The site on this adhesin poses a mixed chemical problem. Hydrophobic side chains and strand backbone lie between a helix bearing a glutamate and a loop bearing an aspartate, so an antibody must cover greasy surface while offering partners to the polar groups it takes away from water.

The target sequence: MLKVTDEAKVMLSQSMEEHNCDCLRVFTQPGCCGVSLKFALDQKKSGEQPTPINGVPVIMNQETEQQTDSLTINVVDGSLVIDGGGCGCGPSGC

The starting antibody Fv: VH: QITLKESGPTLVKPTQTLTLTCSFSGFSVSTTLTIPGWIRQPPGKALEWLALIFSNDSKRHTTSLKTRLTISKDTSKNQVVLTMTNMDPVDTATYYCARFTNFYILPPDDGDIWGQGTTVTVSS VL: ELVLTQPPSVSAAPGQKVTISCSGSSSKFGNEDVSWYQQLPGTAPKLLIYDDSERPSGIPDRFSGSKSGTSATLGITGLQTGDEADYYCGTYLKKELPLVFGGGTELTVL

Predicted complex (target, then binder):
């Protein structure tokens, strides 16, 4: 299950307010290892049901949810980072 | 509309300290997920990153110039300031400020934004 | 340490397609988001592509970006004489935080 630290929760909430956004959207795009995870601040669309993760409203589908199981949204040096992923596009891949 | 504008001297003498100011319009330097920075370009040469400053005031400087560079943020003036000591003729360049966004969590911005640059000549 | 290598120059005729490569010196490049910049003579760099393939507002779709392995590519179709410029790739090393730029590519439209 995707994790969000308390520091990241504060920063995400502030960032959503500053950008007039109300959710964190997690989705996949084509990437060097087949698929790449993307995390974007967004506005909830009609009919979407956010899942709270440490109080952060997150929107992602079931496939994406499984790909985020080992990931943590954290803060390092005042910047939001994603820990636990880091799929290289080298021979060892993801 | 977000714009950045560099200001400071266009001519300095060797050994002097250069102070450059980047003024933000339409955007706060204290906005979360924003990373102001400075980049330079010597005439006819490639871009060279100098320094970054994060929302929590953490700083990064290019290793070769770390002892000569200071970057700071003045939130009351909505400005970012670069200071570079002991200027030398090889430091003659166009100096750009830029604002980078977080590369992990994407805000609804159109990527980084650069100022026009200011040309600094270091000469006797 | 990551070094980004670009060809020093490329050229093509108006209306043609050109590609500009950006090769990373290590596998770390595969984890990093690539940006592309256009620098017209005497002007500041202008962001063309960010996040490997995204275009900012106002950038026409004849500019495209892609990344595979340790290489990224900027594509320009429908080449115009106003596209004569230097082009730079850049990346932000997420865990190491420094910005890295390529050496630049001079595009000539003949």
């Amino acid at each position: 299950m995707l994790k969000v630290t308390d520091e990241a929760k504060v920063m995400l909430s502030q960032s959503m307010e500053e950008h007039n956004c109300d959710c964190l959207r997690v989705f996949t795009q084509p990437g060097c290892c087949g698929v790449s995870l993307k995390f974007a601040l967004d506005q909830k669309k009609s009919g979407e049901q956010p899942t709270p993760i440490n109080g952060v409203p997150v929107i992602m589908n079931q496939e994406t949810e499984q790909q985020t199981d080992s990931l943590t949204i954290n803060v390092v040096d005042g910047s939001l980072v994603i820990d636990g992923g880091g799929c290289g596009c080298g021979p060892s891949g993801c | 509309q977000i714009t950045l504008k560099e200001s400071g001297p266009t001519l300095v003498k060797p050994t002097q300290t250069l102070t450059l100011t980047c003024s933000f319009s339409g955007f706060s330097v204290s906005t979360t997920l924003t990373i102001p920075g400075w980049i330079r370009q010597p005439p006819g040469k490639a871009l060279e990153w100098l320094a970054l400053i994060f929302s929590n005031d953490s700083k990064r400087h290019t290793t070769s110039l770390k002892t000569r560079l200071t970057i700071s943020k003045d939130t009351s003036k909505n400005q970012v300031v670069l200071t570079m000591t002991n200027m030398d003729p090889v430091d003659t360049a166009t100096y750009y400020c830029a604002r980078f966004t977080n590369f992990y969590i994407l805000p609804p911005d159109d990527g980084d934004i650069w100022g026009q640059g200011t040309t600094v000549t270091v000469s006797s | 340490e990551l070094v980004l290598t670009q060809p020093p120059s490329v050229s093509a005729a108006p209306g043609q397609k050109v590609t500009i490569s950006c090769s990373g010196s290590s596998s770390k490049f595969g984890n990093e988001d690539v940006s592309w910049y256009q620098q017209l003579p005497g002007t500041a760099p202008k962001l063309l592509i960010y996040d490997d393939s995204e275009r900012p507002s106002g950038i026409p779709d004849r500019f495209s970006g892609s990344k595979s392995g340790t290489s990224a590519t900027l594509g320009i179709t429908g080449l115009q004489t106003g596209d004569e410029a230097d082009y730079y790739c850049g990346t932000y090393l997420k865990k190491e935080l420094p910005l890295v730029f390529g050496g630049g590519t001079e595009l000539t439209v003949l």

All structures and effects described here come from a structural model, so they are plausible predictions that no experiment has checked. Antibody residues carry the prefix H: (heavy chain) or L: (light chain), while target residues have none. Numbering is sequential along each chain.

The first candidate is H:Leu106Ile/L:Glu54Asn. H:Leu106, in CDR-H3, forms backbone hydrogen bonds with Phe39 and Leu41 and rests against Ala40; L:Glu54, in CDR-L2, only grazes Gln29. Predicted affinity is essentially unchanged, and the starting design remains the running best. H:Ile106 keeps the same contacts, probably because backbone pairing does not require leucine, while L:Asn54 has no lasting partner.

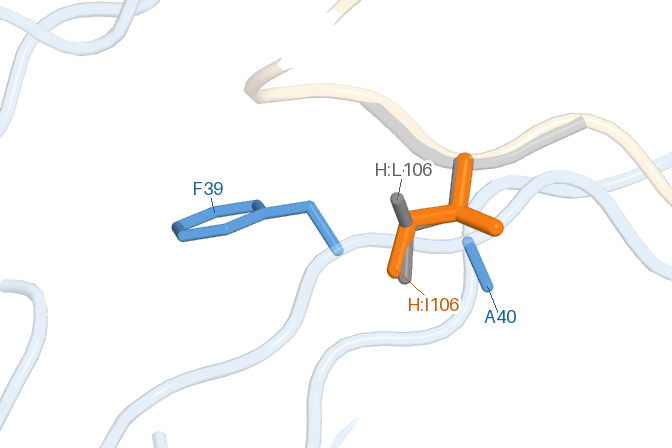
H:Leu106Ile beside Phe39 and Ala40, with the old side chain gray, the new one orange and target residues blue. Throughout, dashed lines are the polar contacts of just the one model drawn; the discussion ignores those that don't recur across predictions.

H:Arg60His replaces a CDR-H2 arginine that lies against Asp77 and forms a salt bridge with it. The replacement is expected to enhance affinity and joins the running best. Histidine only brushes Asp77, so the contacts do not explain the gain. A salt bridge may repay less than it costs to desolvate and immobilize a long side chain.

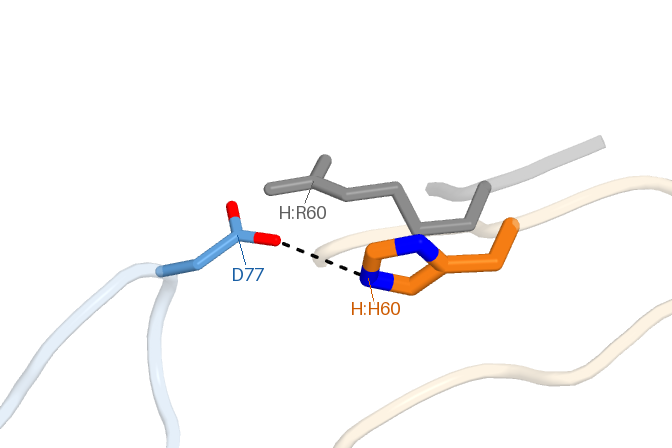
H:Arg60His next to the target's Asp77.

In H:Thr32Ala/L:Leu97Arg, the original CDR-H1 threonine contacts Met11, Gln14 and Glu18 on the helix and hydrogen-bonds to Ser15 and Glu18; the CDR-L3 leucine has no stable contact. Expected affinity falls sharply, and both replacements are dropped. H:Ala32 retains only Met11, H:Phe54 gains Gly78, and L:Arg97 skims Val76, Asp77, Ser79 and Val81. Losing the hydrogen bonds to the helix is a likely cause.

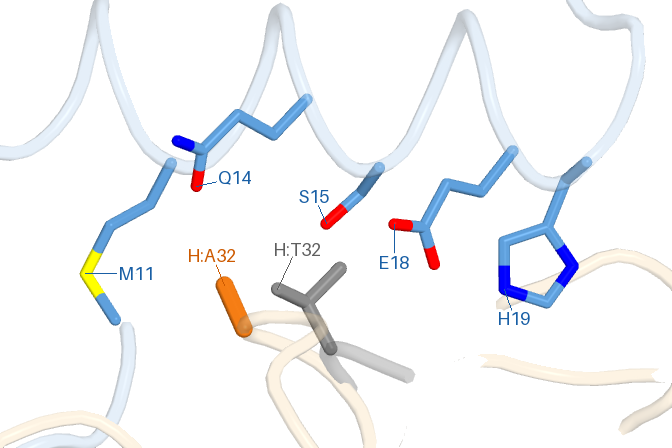
H:Thr32Ala with Met11, Gln14, Ser15, Glu18 and His19.

H:Phe54Asn/H:Leu106Val changes the CDR-H2 ring resting on Ser79 and the leucine paired with Phe39 and Leu41. This candidate is expected to reduce affinity greatly, so the running best stands. H:Asn54 hydrogen-bonds to Ser79 and the Asp77 backbone, but H:Asn102 loses its Ser79 bond, and H:Val106 and H:Ile105 both let go of Phe39. The new bonds apparently cannot offset a loosened CDR-H3, which either replacement might cause.

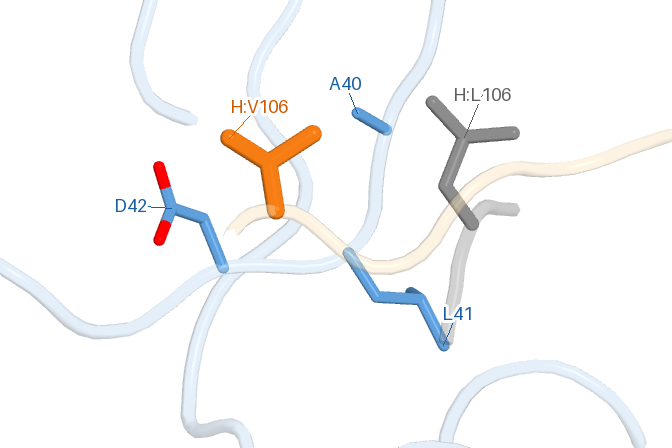
H:Leu106Val near Ala40, Leu41 and Asp42, with the old antibody overlaid on the new pose.

H:Asn56Gly removes a CDR-H2 side chain that leans on Gly78. No appreciable change in affinity is predicted, and the replacement is not adopted. Glycine makes only glancing contact with Asp77 and Gly78, suggesting that the asparagine contributes little.

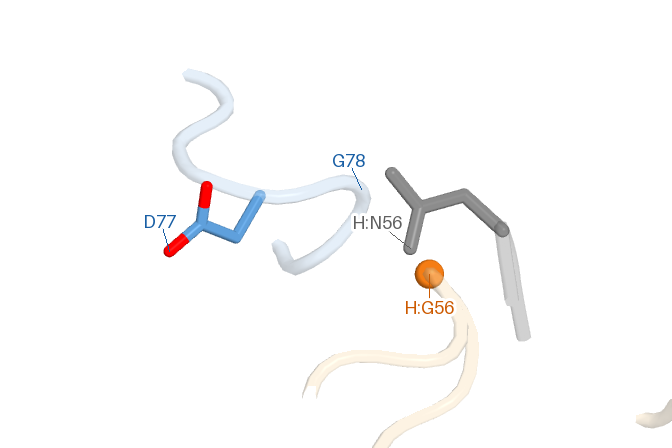
H:Asn56Gly beside Asp77 and Gly78.

H:Thr32Ala on its own removes the hydroxyl and methyl groups from the residue that engages Met11, Gln14, Ser15 and Glu18. It is expected to reduce affinity steeply, so threonine stays. Only the backbone hydrogen bond to Glu18 survives. This replacement is enough to cause a large loss, probably because threonine both fits against the helix and satisfies its polar groups.

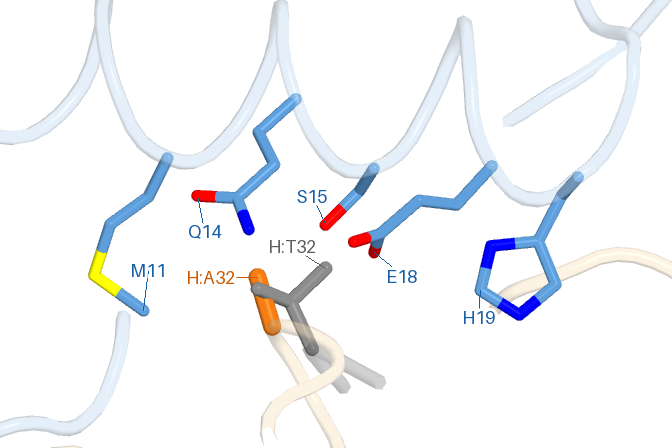
H:Thr32Ala against the helix residues Met11, Gln14, Ser15, Glu18 and His19.

Next comes H:Tyr104Met/L:Asn31Gln. The CDR-H3 tyrosine covers Leu80, Val81 and Ile82, while the CDR-L1 asparagine touches Pro91 and bonds to its backbone. Predicted affinity is much lower, and the pair is set aside. H:Met104 reaches only Ile82, L:Gln31 grazes Gly88, and contacts with Met11 and His19 disappear elsewhere. A flexible chain may cover this strand less well than a broad ring, although the light-chain replacement could also contribute.

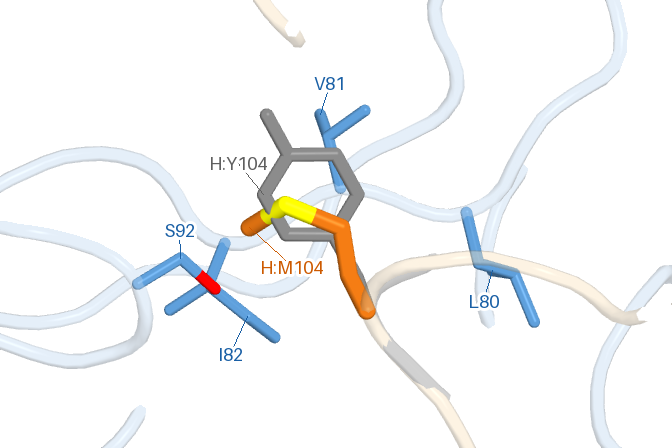
H:Tyr104Met with Leu80, Val81, Ile82 and Ser92.

H:Asn56Leu/H:His60Lys alters the asparagine against Gly78 and the histidine at the fringe of Asp77. Affinity is expected to hold level, leaving the running best unchanged. Leucine still meets Gly78, and lysine hardly reaches Asp77. A positive charge near this aspartate seems to bring no automatic benefit.

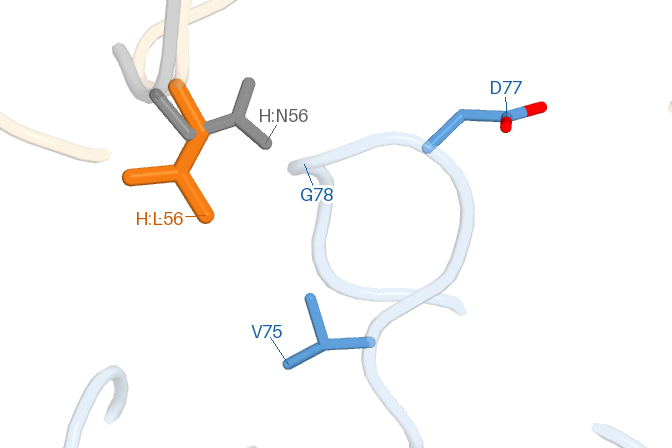
H:Asn56Leu near Val75, Asp77 and Gly78.

H:Phe54Ser/H:Tyr104Leu exchanges two aromatic residues, one on Ser79 and the other across Leu80, Val81 and Ile82. A large predicted reduction in affinity rules the candidate out. H:Leu104 keeps those three partners and adds Phe39, but H:Ser54 merely skims Asp77 and Gly78. The antibody shifts, separating H:Thr32 from Met11, H:Leu33 from Leu41 and H:Asn102 from Ser79. One or both rings may help set the docking orientation.

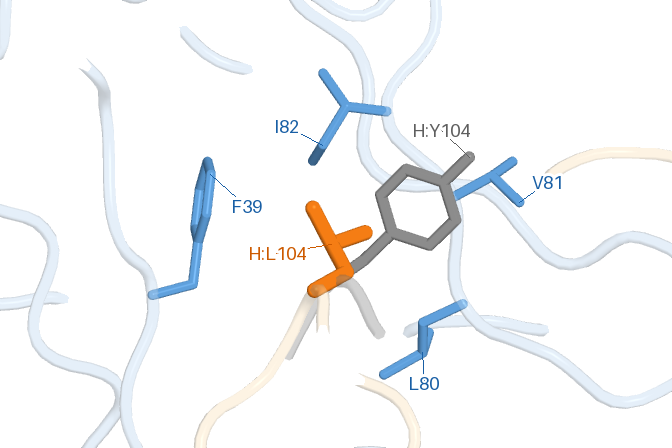
H:Tyr104Leu among Phe39, Leu80, Val81 and Ile82.

In H:Ile105Leu/L:Asp51Gln, the CDR-H3 isoleucine starts out nestled against Phe39, Leu41 and Leu80, and the CDR-L2 aspartate forms a salt bridge with Lys38. Together the replacements are expected to reduce affinity severely, and neither is kept. H:Leu105 touches His19 and Leu41 instead, and neighbouring contacts with Met11, His19 and Leu41 are lost. L:Gln51 still meets Lys38 while L:Asp52 takes over the salt bridge, so altered hydrophobic fit seems the likelier cause.

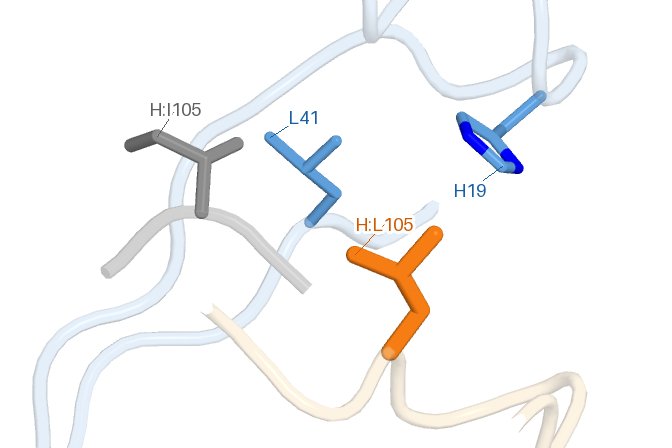
H:Ile105Leu beside His19 and Leu41, with the old antibody overlaid on the new pose.

H:Leu33Gln/H:Tyr104Phe changes the CDR-H1 leucine touching Ser15, Leu41 and Leu80, along with the tyrosine spanning Leu80 to Ile82. Modelled affinity drops far below that of the running best, which is retained. The complex has no reliable predicted arrangement, so new contacts cannot be assigned. A polar amide between two target leucines is plausibly costly, but the missing tyrosine hydroxyl may matter too.

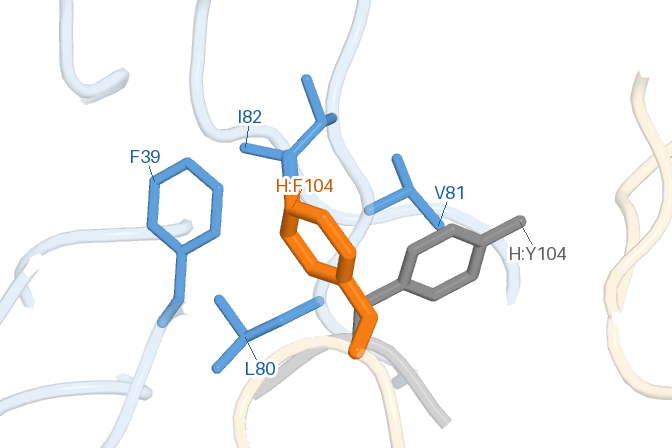
H:Tyr104Phe with Phe39, Leu80, Val81 and Ile82.

H:Asn102Thr/H:Leu106Ile acts within CDR-H3, where the asparagine hydrogen-bonds to Ser79 and the Leu80 backbone, and the leucine pairs with Phe39 and Leu41. The candidate is expected to reduce affinity substantially and is discarded. H:Ile106 preserves its contacts, whereas H:Thr102 holds none and H:Ser58 leaves Asp77. Since isoleucine is tolerated in the first candidate, the likely problem is threonine's shorter reach.

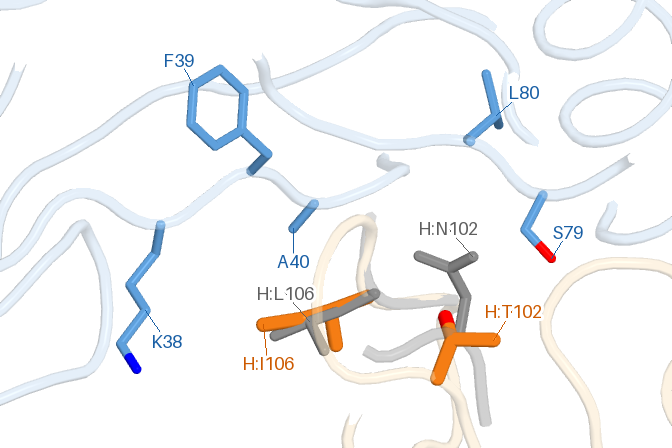
H:Asn102Thr/H:Leu106Ile with Lys38, Phe39, Ala40, Ser79 and Leu80.

H:Ser58Gly/H:Leu106Ala trims a CDR-H2 serine lying on Asp77 and the leucine over Ala40. Enhanced affinity is expected, making this the running best. H:Ala106 keeps Ala40 and both backbone bonds, H:Gly58 lightly touches Asp77, and H:Ile105 gains Ile82. Smaller residues may let the loops settle more closely, though the credit cannot be divided between them.

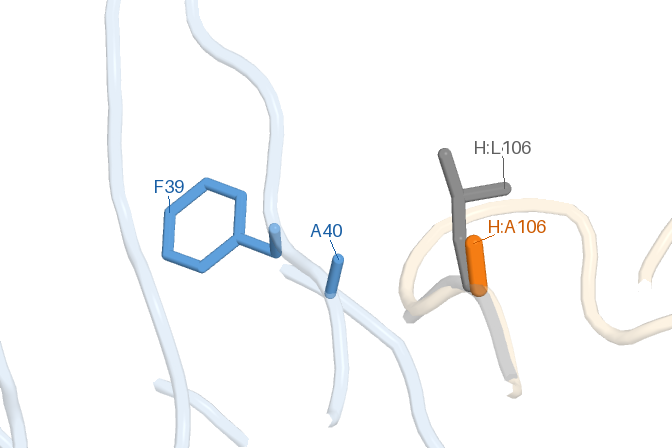
H:Leu106Ala beside Phe39 and Ala40.

H:Phe54His/L:Asn31Leu replaces the phenylalanine on Ser79 and the asparagine that now rests on Cys89. Predicted affinity declines heavily, so neither replacement goes forward. The antibody cannot be placed with confidence, leaving no contacts to explain the loss. Histidine may be too polar a substitute, but its effect is not isolated.

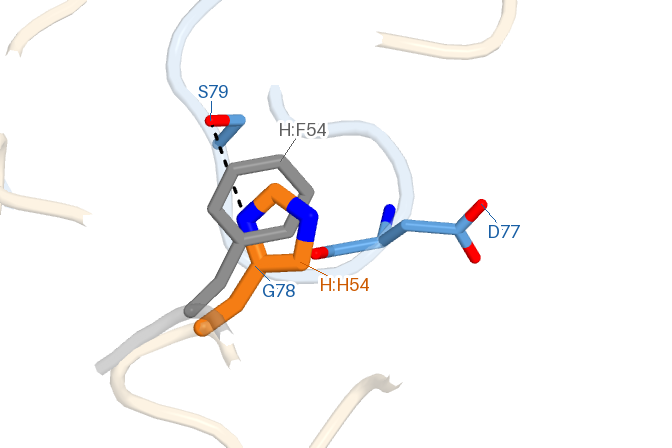
H:Phe54His near Asp77, Gly78 and Ser79.

H:Asn56Gly/L:Pro98Ser changes the asparagine against Gly78 and a CDR-L3 proline with no persistent target contact. The pair is expected to enhance affinity and is carried forward. H:Gly56 and H:Gly58 now form backbone-to-backbone hydrogen bonds with Gly78 and Asp77 respectively, and H:His60 bonds to Asp77; L:Ser98 remains without a steady partner. H:Asn56Gly alone is neutral in the earlier background, so the gain may reflect cooperation with H:Gly58, an indirect effect of L:Ser98, or both.

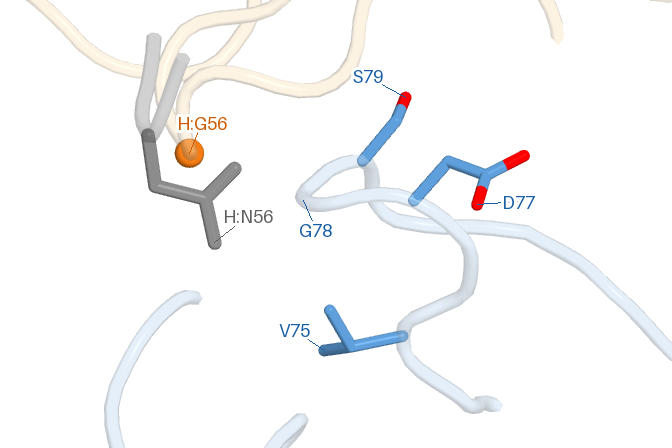
H:Asn56Gly with Val75, Asp77, Gly78 and Ser79.

The best design overall carries H:Asn56Gly/H:Ser58Gly/H:Arg60His/H:Leu106Ala/L:Pro98Ser. Its interface is modelled with confidence, and the combination is expected to enhance affinity greatly over the start.

Its sequence: VH: QITLKESGPTLVKPTQTLTLTCSFSGFSVSTTLTIPGWIRQPPGKALEWLALIFSGDGKHHTTSLKTRLTISKDTSKNQVVLTMTNMDPVDTATYYCARFTNFYIAPPDDGDIWGQGTTVTVSS VL: ELVLTQPPSVSAAPGQKVTISCSGSSSKFGNEDVSWYQQLPGTAPKLLIYDDSERPSGIPDRFSGSKSGTSATLGITGLQTGDEADYYCGTYLKKELSLVFGGGTELTVL

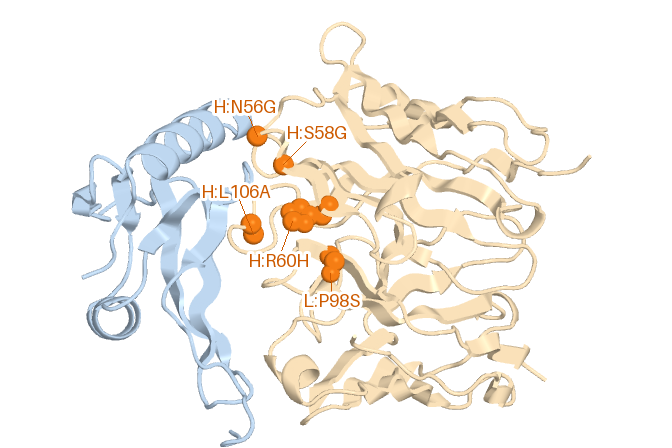
The final complex, with the target pale blue, the antibody pale orange and side chains that differ from the start as orange spheres.

Against this target, the predictions favor a small hydroxyl-bearing side chain, H:Thr32, on Ser15 and Glu18, and an amide, H:Asn102, reaching Ser79 and the Leu80 backbone. They favor aliphatic H:Leu33 and H:Ile105 on Leu41 and Leu80, aromatic H:Phe54 and H:Tyr104 along the strand from Ser79 to Ile82, and acidic L:Asp51 facing Lys38. Of these, only H:Thr32 is tested alone; the other preferences are inferred from paired replacements.

Where the backbone makes the bonds, small residues appear sufficient: H:Ala106 pairs with Phe39 and Leu41, while H:Gly56 and H:Gly58 meet the Asp77 and Gly78 loop, with H:His60 preferred to arginine alongside. The predictions argue against stripping away the hydrogen bonds to the helix, giving up the aromatic rings, reshaping the hydrophobic centre or making it polar, and assuming that every salt bridge is worth keeping.